Client: The target is a STAS domain-containing protein from Chloroflexota: MMKISVSQAKGRIEVTILRPHGDLDAASYTDLIAAAQEARQAGASDILLDLAGTPYMSSSGLVALQSIAALLRDEEPPDLEAGWDAIRAIKRGPEAGFQEHFKLLNPRPRVSHVLEMVGFTRFLEVHTDLEEAVASF

The starting nanobody, numbered sequentially along its chain, is: QVQLQESGGGLVQAGGSLRLSCKASGINFDDSVFTWYRQAPGKERELVALIITLGLRGTVDSVKGRFTISRDNVQNTVYLEMNNLKPEDTAVYYCNAFDMEANEQYWGQGTQVTVSS

This is the structural model for those sequences.
């Protein structure tokens, strides 16, 4: 099981911070989704994912990010087989805009490159400062 | 050695259909993001479709509803199904793979699609 640290920070609102430790890959990505689901069930509405402890992200990690983004839109998750916000954002300045309730903090250069190449940075805000990230909610 | 072999291009009349294939070897296929690009004469190469998984894929608006991207992880092949083709779809189509493990991208040689009026 992937170790995921959970903490809270208060900016304008309370933000739940998830800190996975290790790679986001096929062996671990469902643990991250489960942690986000548990936080949501416990009342969290805004999640900051701190990726400083994640050296590598596979395509399964991208599935996890998309799943959490969908969870926190207060919508039914999109059909994963039909398409979704990430790909629409890559192709068009989207009607969906940036996700307001799910943001990323401190991806390492390799993970940051992946997110940019696949276009996730077009719909997920990426921050490099914890206080700024918390305040941005 | 990494190889991306595109096939399935050709000449087709407007309204017709083609299925492009991109067979990949020498990469981590299951952990690669695949993209179809196209380049018409005198124009820059442009994105057409992208696939991460069957559940996480899409196309640009200009081909939405006409083109579908898919992948077969057993055959290590990515497809672009193109329906209701128009003359403006005429281009060389390129397969691109971004191998997330290697952190490298690779290009095929391209396959010509020509749509006549």
């Amino acid at each position: 099981m992937m170790k995921i640290s959970v903490s809270q920070a208060k900016g304008r609102i309370e933000v739940t911070i998830l800190r996975p430790h290790g790679d986001l890959d096929a062996a671990s990505y469902t643990d991250l989704i489960a942690a986000a689901q548990e936080a949501r069930q416990a009342g969290a509405s805004d999640i900051l994912l701190d990726l400083a402890g994640t050296p590598y992200m596979s395509s399964s990690g991208l599935v996890a990010l998309q799943s959490i983004a969908a969870l926190l839109r207060d919508e039914e998750p999109p059909d994963l087989e039909a398409g979704w916000d990430a790909i629409r954002a890559i192709k068009r300045g989207p009607e969906a805009g940036f996700q307001e309730h799910f943001k990323l903090l401190n991806p390492r250069p390799r993970v940051s490159h992946v997110l940019e190449m696949v276009g996730f940075t077009r719909f997920l805000e990426v921050h490099t400062d914890l206080e700024e990230a918390v305040a941005s909610f | 050695q990494v190889q991306l072999q595109e096939s399935g291009g050709g000449l087709v009349q407007a309204g017709g259909s083609l299925r492009l294939s991109c067979k990949a070897s020498g990469i981590n296929f299951d952990d690669s993001v695949f993209t179809w690009y196209r380049q018409a004469p005198g124009k820059e190469r442009e994105l057409v479709a992208l696939i991460i998984t069957l559940g996480l894929r899409g196309t640009v608006d200009s081909v939405k509803g006409r083109f579908t991207i898919s992948r077969d992880n057993v055959q290590n092949t990515v497809y672009l199904e193109m329906n209701n083709l128009k003359p403006e779809d005429t281009a060389v189509y390129y397969c691109n793979a971004f191998d997330m493990e290697a952190n490298e991208q690779y290009w095929g040689q391209g396959t010509q699609v020509t749509v006549s009026s």

Consultant: Every structure and binding outcome here comes from computation, not measurement.

Client: In CDR3, M100 rests against target S58, S59, L62 and V114, and both it and E101 hydrogen-bond to target R110 through their backbones. Does M100L+E101R do anything to binding at all?

Consultant: Yes, it is predicted to strengthen it, and this mutant becomes the baseline. L100 keeps those contacts except L62, and both backbone bonds survive. Removing a negative charge near target D23 and D25 may help, though neither substitution is tested alone.

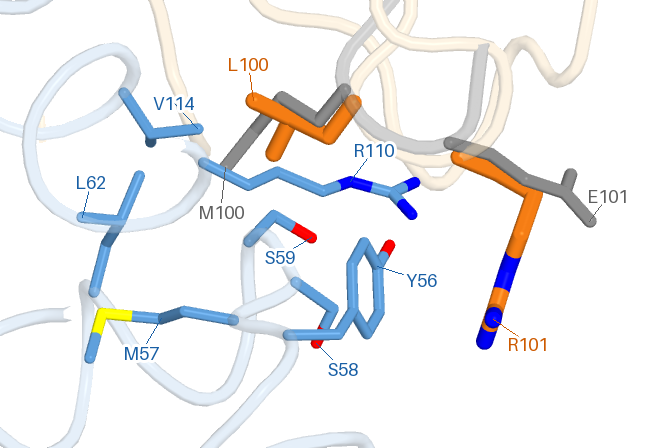
M100L+E101R near target S58, S59, L62, R110 and V114, with old side chains gray, new ones orange and target residues blue. Throughout, dashed lines are the polar contacts of just the one model drawn; a bond that most other predictions lack is treated as absent in the text.

Client: D31 in CDR1 hydrogen-bonds to target S59, while R57 in CDR2 has no steady partner. Would D31N+R57K likely compromise the binder's hold?

Consultant: Yes, the predicted hold is much weaker. N31 reaches target Y56 and S58 and keeps only the bond to S59's backbone, while K57 grazes target E81 and D85. Binder D30 loses its bond to S59, but these shifts hardly explain so large a drop.

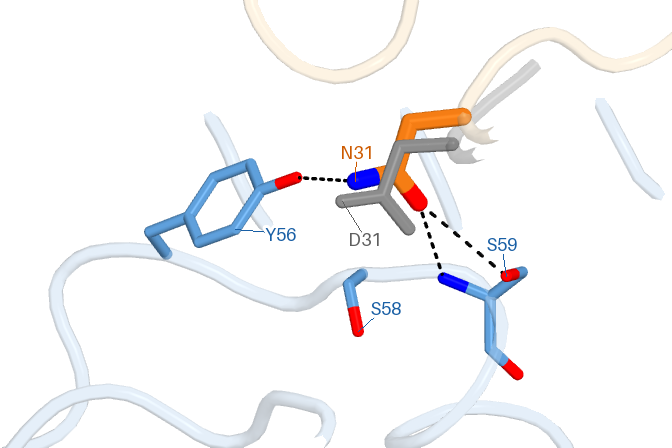
D31N beside target Y56, S58 and S59.

Client: I52 in CDR2 lies against target S59 and L62. After I52V+R57K, how well does this binder bind?

Consultant: Probably about as well as before, so the baseline stays. The shorter valine keeps S59 but loses L62, and K57 brushes target L80 and W84. Both substitutions preserve the side chain's character, which may be why they are tolerated.

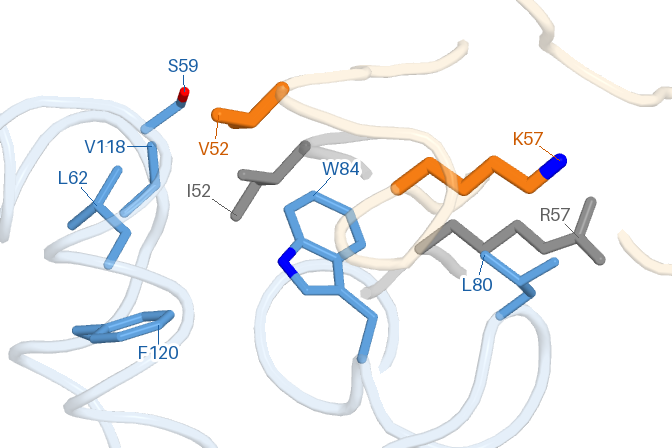
I52V+R57K with target S59, L62, L80 and W84.

Client: D31 and I52 both meet target S59. Would you expect D31N+I52P to help the binder engage?

Consultant: No, it should hinder engagement severely, and no reliable binding arrangement emerges. Since D31N has appeared in a well-defined complex, I suspect the proline, which removes a backbone hydrogen-bond donor and could distort CDR2.

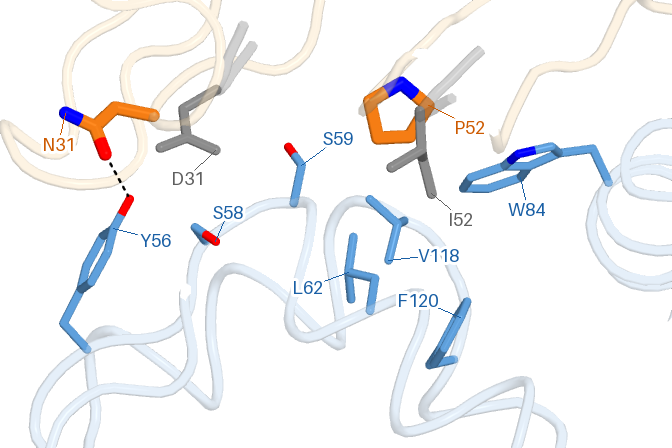
D31N+I52P with target Y56, S58, S59 and L62.

Client: T53 in CDR2 just brushes target V63, as Q105 in CDR3 does target M117. Does T53I+Q105L affect binding at all?

Consultant: Yes, it weakens it in the prediction. I53 settles against target S59 and L105 against M117, but binder D30 and D31 each lose a hydrogen bond to S59. Extra bulk at 53 may disturb that polar patch.

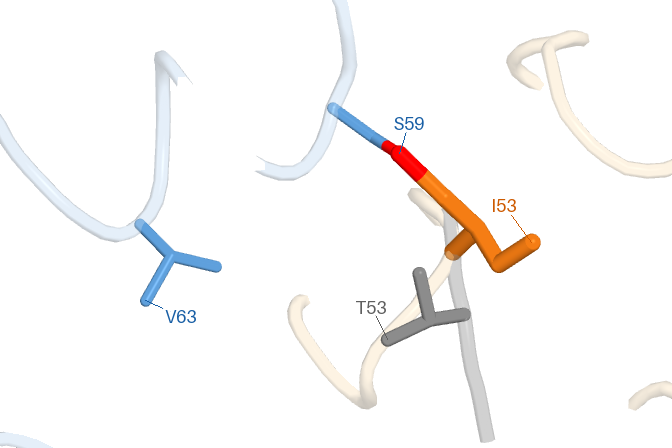
T53I near target S59 and V63.

Client: L100 sits among target S58, S59 and V114, and N103 in CDR3 leans on target R110. Would L100F+N103F likely compromise the hold?

Consultant: Yes, likely by a wide margin, with no dependable placement on the target. A rigid ring may not fit where methionine and leucine do at 100, though the two substitutions cannot be separated here.

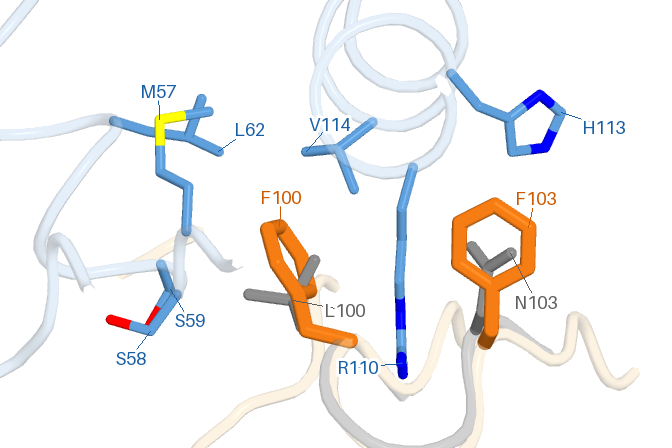
L100F+N103F with target S58, S59, R110, H113 and V114.

Client: R57 still lacks a steady contact, and R101 bonds to target R110 through its backbone. After R57D+R101Y, how well does it bind?

Consultant: Probably less well than before. Y101 keeps that bond and meets target Y56, while D57 skims target W84. Both substitutions remove positive charge, which plausibly suits this site poorly, given target D23, D25, E81 and D85.

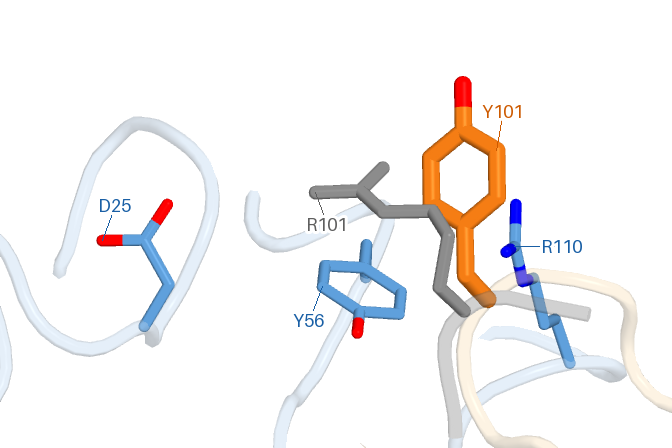
R101Y with target D25, Y56 and R110.

Client: I52 touches target S59 and L62, and N103 touches target R110. Would you expect I52W+N103Y to help engagement?

Consultant: No, it should hinder it greatly; the modelled binder finds no convincing position. Tryptophan may be too large for the space beside L62, although this pair alone cannot clear the tyrosine.

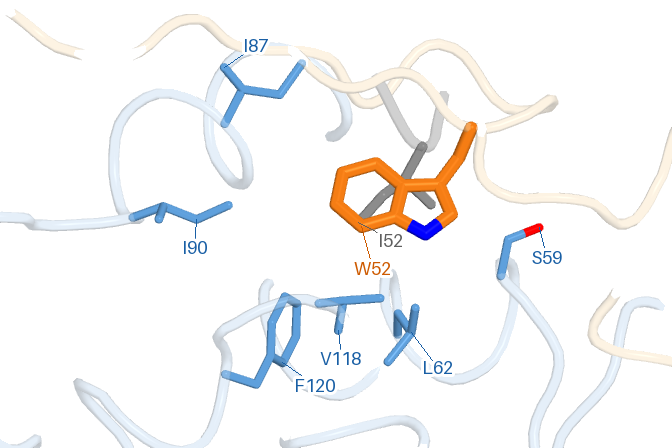
I52W with target S59, L62, V118 and F120.

Client: D31 bonds to target S59, and T53 lightly touches target V63. Does D31N+T53R do anything to binding?

Consultant: Yes, it is computed to weaken it. N31 bonds to target Y56 and S59, and R53 lies against S59 and bonds to target S60. Those added bonds do not explain a loss, but as with isoleucine, a larger residue at 53 may be unwelcome.

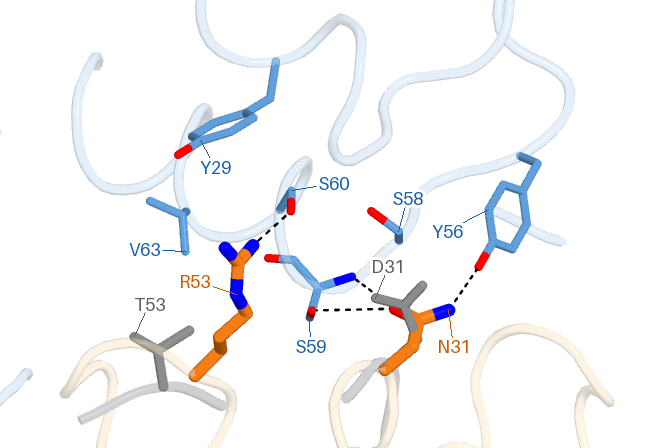
D31N+T53R with target Y56, S58, S59, S60 and V63.

Client: With T53 at the edge of target V63 and N103 against target R110, would T53S+N103Y likely compromise the hold?

Consultant: Unlikely; the hold would probably tighten, and this becomes the baseline. S53 still grazes V63, while Y103 lies against target R110 and H113 and hydrogen-bonds to H113. That may outweigh the loss of the backbone bonds from binder L100 and R101 to R110. It also points to tryptophan as the problem in I52W+N103Y.

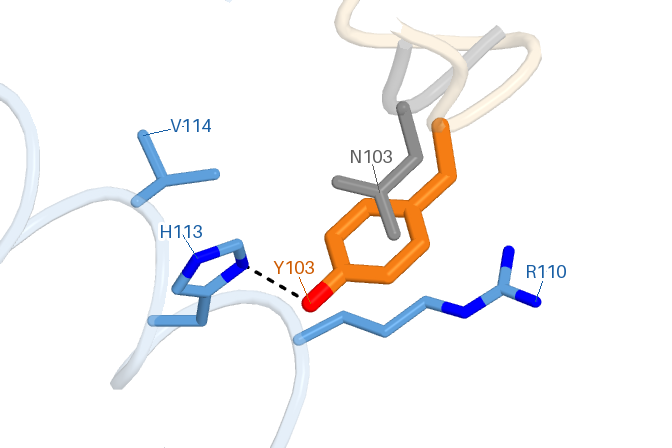
N103Y with target R110, H113 and V114.

Client: Now D31 bonds to target S59, and I52 contacts target S59, L62 and V118. After D31N+I52V, how well does it bind?

Consultant: Probably better than before, so both substitutions join the baseline. V52 keeps all three contacts, and N31 bonds to target Y56 and to S59's side chain and backbone while touching S58. That network may supply the gain, but earlier mutants carrying D31N all fared worse, so any benefit seems to depend on the accompanying residues.

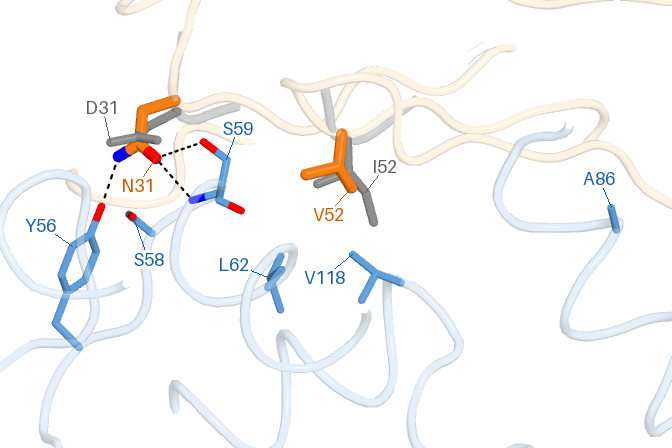
D31N+I52V with target Y56, S58, S59, L62 and V118.

Client: G58 in CDR2 skims target W84. R101 now forms a salt bridge with target D23 and rests on target Y56. Would you expect G58S+R101K to help engagement?

Consultant: No, predicted engagement seems unaffected, and the baseline stays. The new serine brushes target I87, and K101 keeps Y56 without the salt bridge. Positive charge near this acidic patch may matter more than that particular pairing.

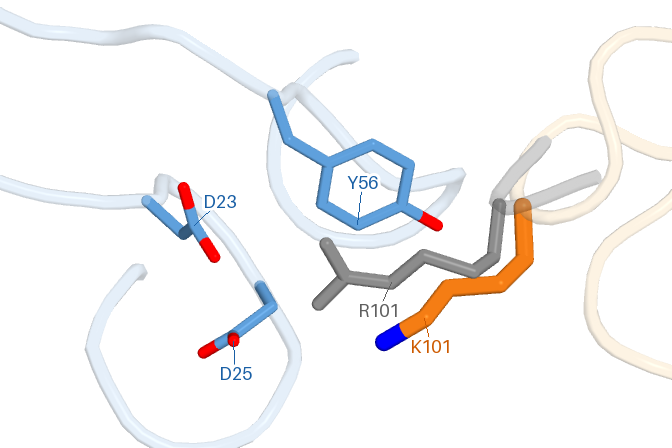
R101K with target D23, D25 and Y56.

Client: S53 grazes target V63. R57 now lies along target L80 and bonds to the backbones of L80 and W84. Does S53Y+R57T change binding at all?

Consultant: Yes, it sharply weakens predicted binding. T57 gives up those bonds and only skims target W84 and D85. Y53 presses on target S59, and binder N31 loses a bond there. Crowding at 53 and lost reach at 57 could both contribute.

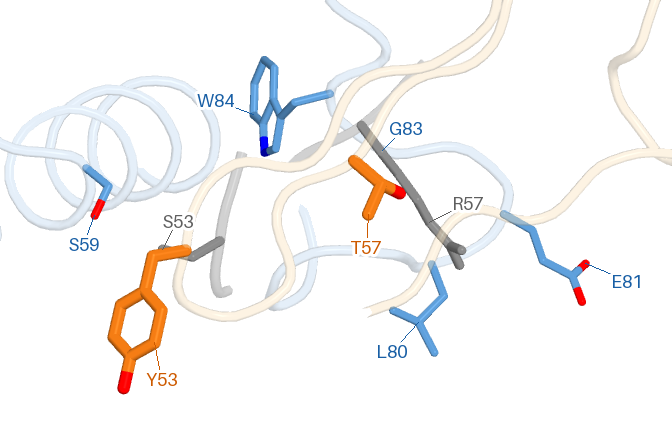
S53Y+R57T with target S59, L80, E81 and W84.

Client: R101 pairs with target D23, and Y103 contacts target R110 and H113. Would R101E+Y103N, restoring both starting residues, likely compromise the hold?

Consultant: Yes, likely compromising it heavily. The backbone bonds to R110 return, but the salt bridge and the contacts of these positions with target Y56 and H113 vanish. Glutamate probably faces repulsion from D23, and asparagine offers much less surface than tyrosine.

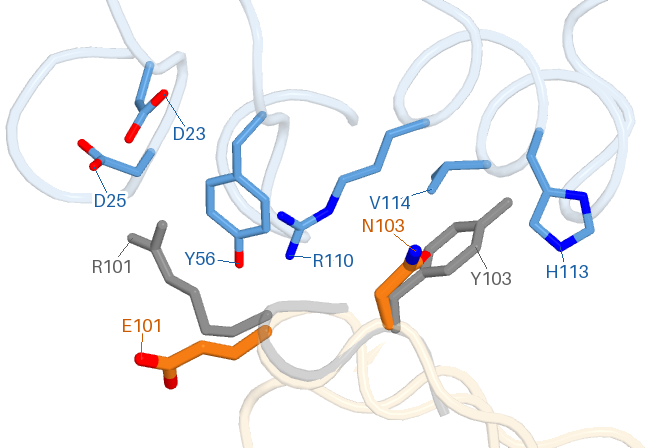
R101E+Y103N with target D23, D25, Y56, R110 and H113.

Client: G58 has only a light contact with target W84, while Y103 hydrogen-bonds to target H113. After G58E+Y103F, how well does it bind?

Consultant: Probably less well than before, even though E58 forms salt bridges with target R88 and R122. F103 stays against R110 and H113 but lacks the hydroxyl for the bond, and binder N31 loses a bond to target S59. The hydroxyl may matter, or glutamate may strain a position that held glycine.

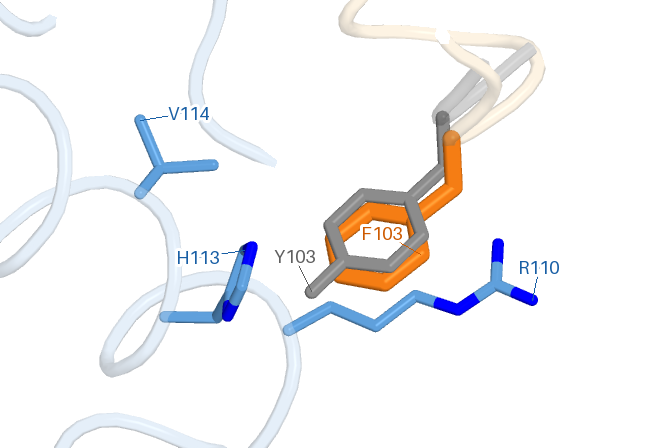
Y103F with target R110, H113 and V114.

Client: Binder L56 in CDR2 nestles against target L62, Q66 and F120, and F98 in CDR3 against target H113 and M117. Would you expect L56T+F98M to help engagement?

Consultant: No, it should hinder it badly, leaving no trustworthy model of the complex. Threonine is smaller and more polar than leucine, and methionine lacks the flat ring, so two largely hydrophobic contacts may erode together.

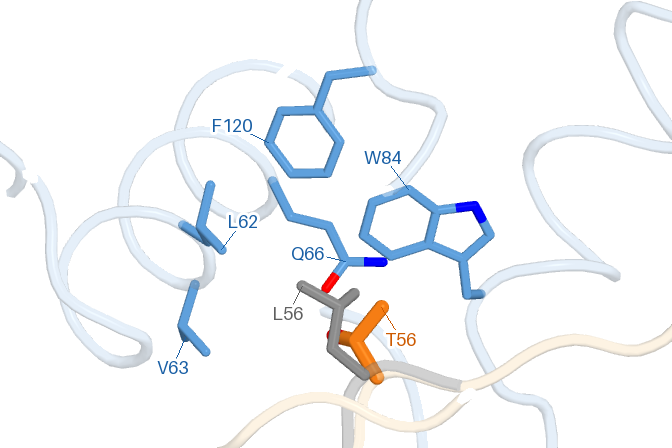
L56T, with the mutant laid onto the baseline's pose, near target L62, Q66 and F120.

Client: N31 bonds to target Y56 and S59, and F98 covers target H113 and M117. Does N31T+F98K do anything to binding?

Consultant: Yes, the prediction is far weaker, again without a credible docking position. Threonine may be too short for asparagine's bonds, and lysine puts a charge against M117. Both mutants lacking F98 fare this way, though each carries another substitution.

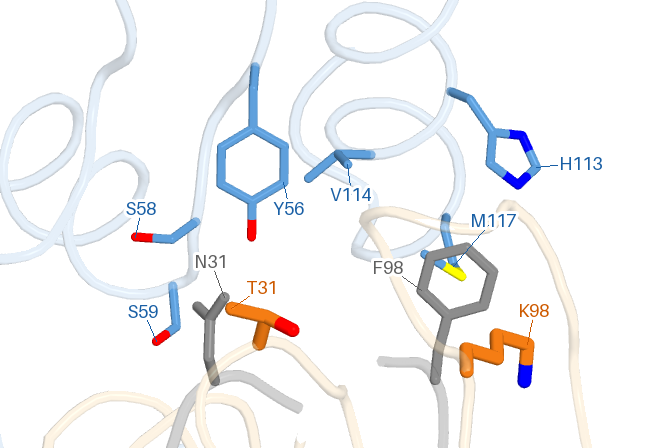
N31T+F98K with target Y56, S59, H113 and M117.

Client: In CDR2, L54 only brushes target L80, and binder T59 only brushes target D85. Would L54W+T59K likely compromise the hold?

Consultant: Yes, likely to a large degree. W54 merely skims target L80 and E81, and K59 finds no steady partner. The contacts do not explain the drop; a change in loop shape is one possibility.

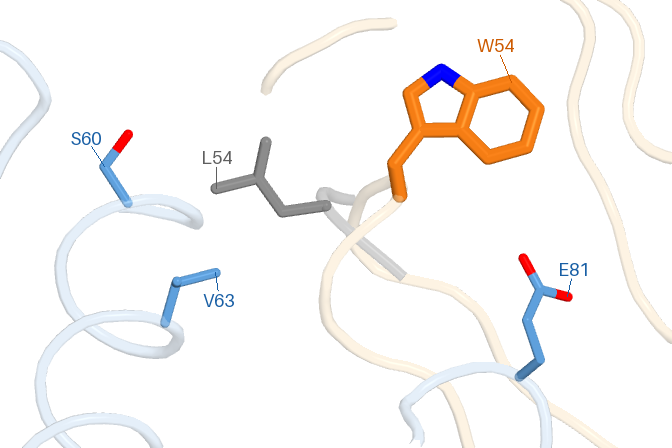
L54W with target S60, V63 and E81.

Client: Which design is best overall?

Consultant: The one carrying D31N+I52V+T53S+M100L+E101R+N103Y, predicted to bind far better than the start, with a confidently modelled interface: QVQLQESGGGLVQAGGSLRLSCKASGINFDNSVFTWYRQAPGKERELVALIVSLGLRGTVDSVKGRFTISRDNVQNTVYLEMNNLKPEDTAVYYCNAFDLRAYEQYWGQGTQVTVSS

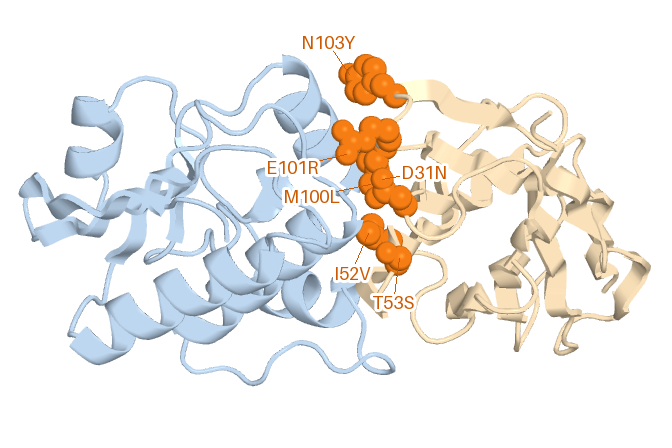
The whole final complex, target pale blue and binder pale orange, with side chains that differ from the start as orange spheres.

Client: What does this target want from a binder?

Consultant: The predictions favor a hydrophobic center with specific polar contacts around it, though paired substitutions make each assignment an inference. Binder V33, L50, V52, L56, F98 and L100 cover target L62, V114, M117, V118 and F120. That suggests valine or isoleucine at 52, leucine at 56 and 100, and an aromatic ring at 98.

Around them, the favored arrangement has binder D30 and N31 bonding to target S59, with N31 also reaching target Y56, a small residue at 53, and R57 along the target's L80 to W84 stretch. Position 101 prefers a positive charge near target D23, and 103 a tyrosine bonded to target H113.

The predictions argue against proline or tryptophan at 52, bulk at 53, a ring at 100, an acid at 101, short side chains at 57, and disturbing L56 or F98. Extra hydrogen bonds or salt bridges at the rim do not by themselves ensure better predicted binding.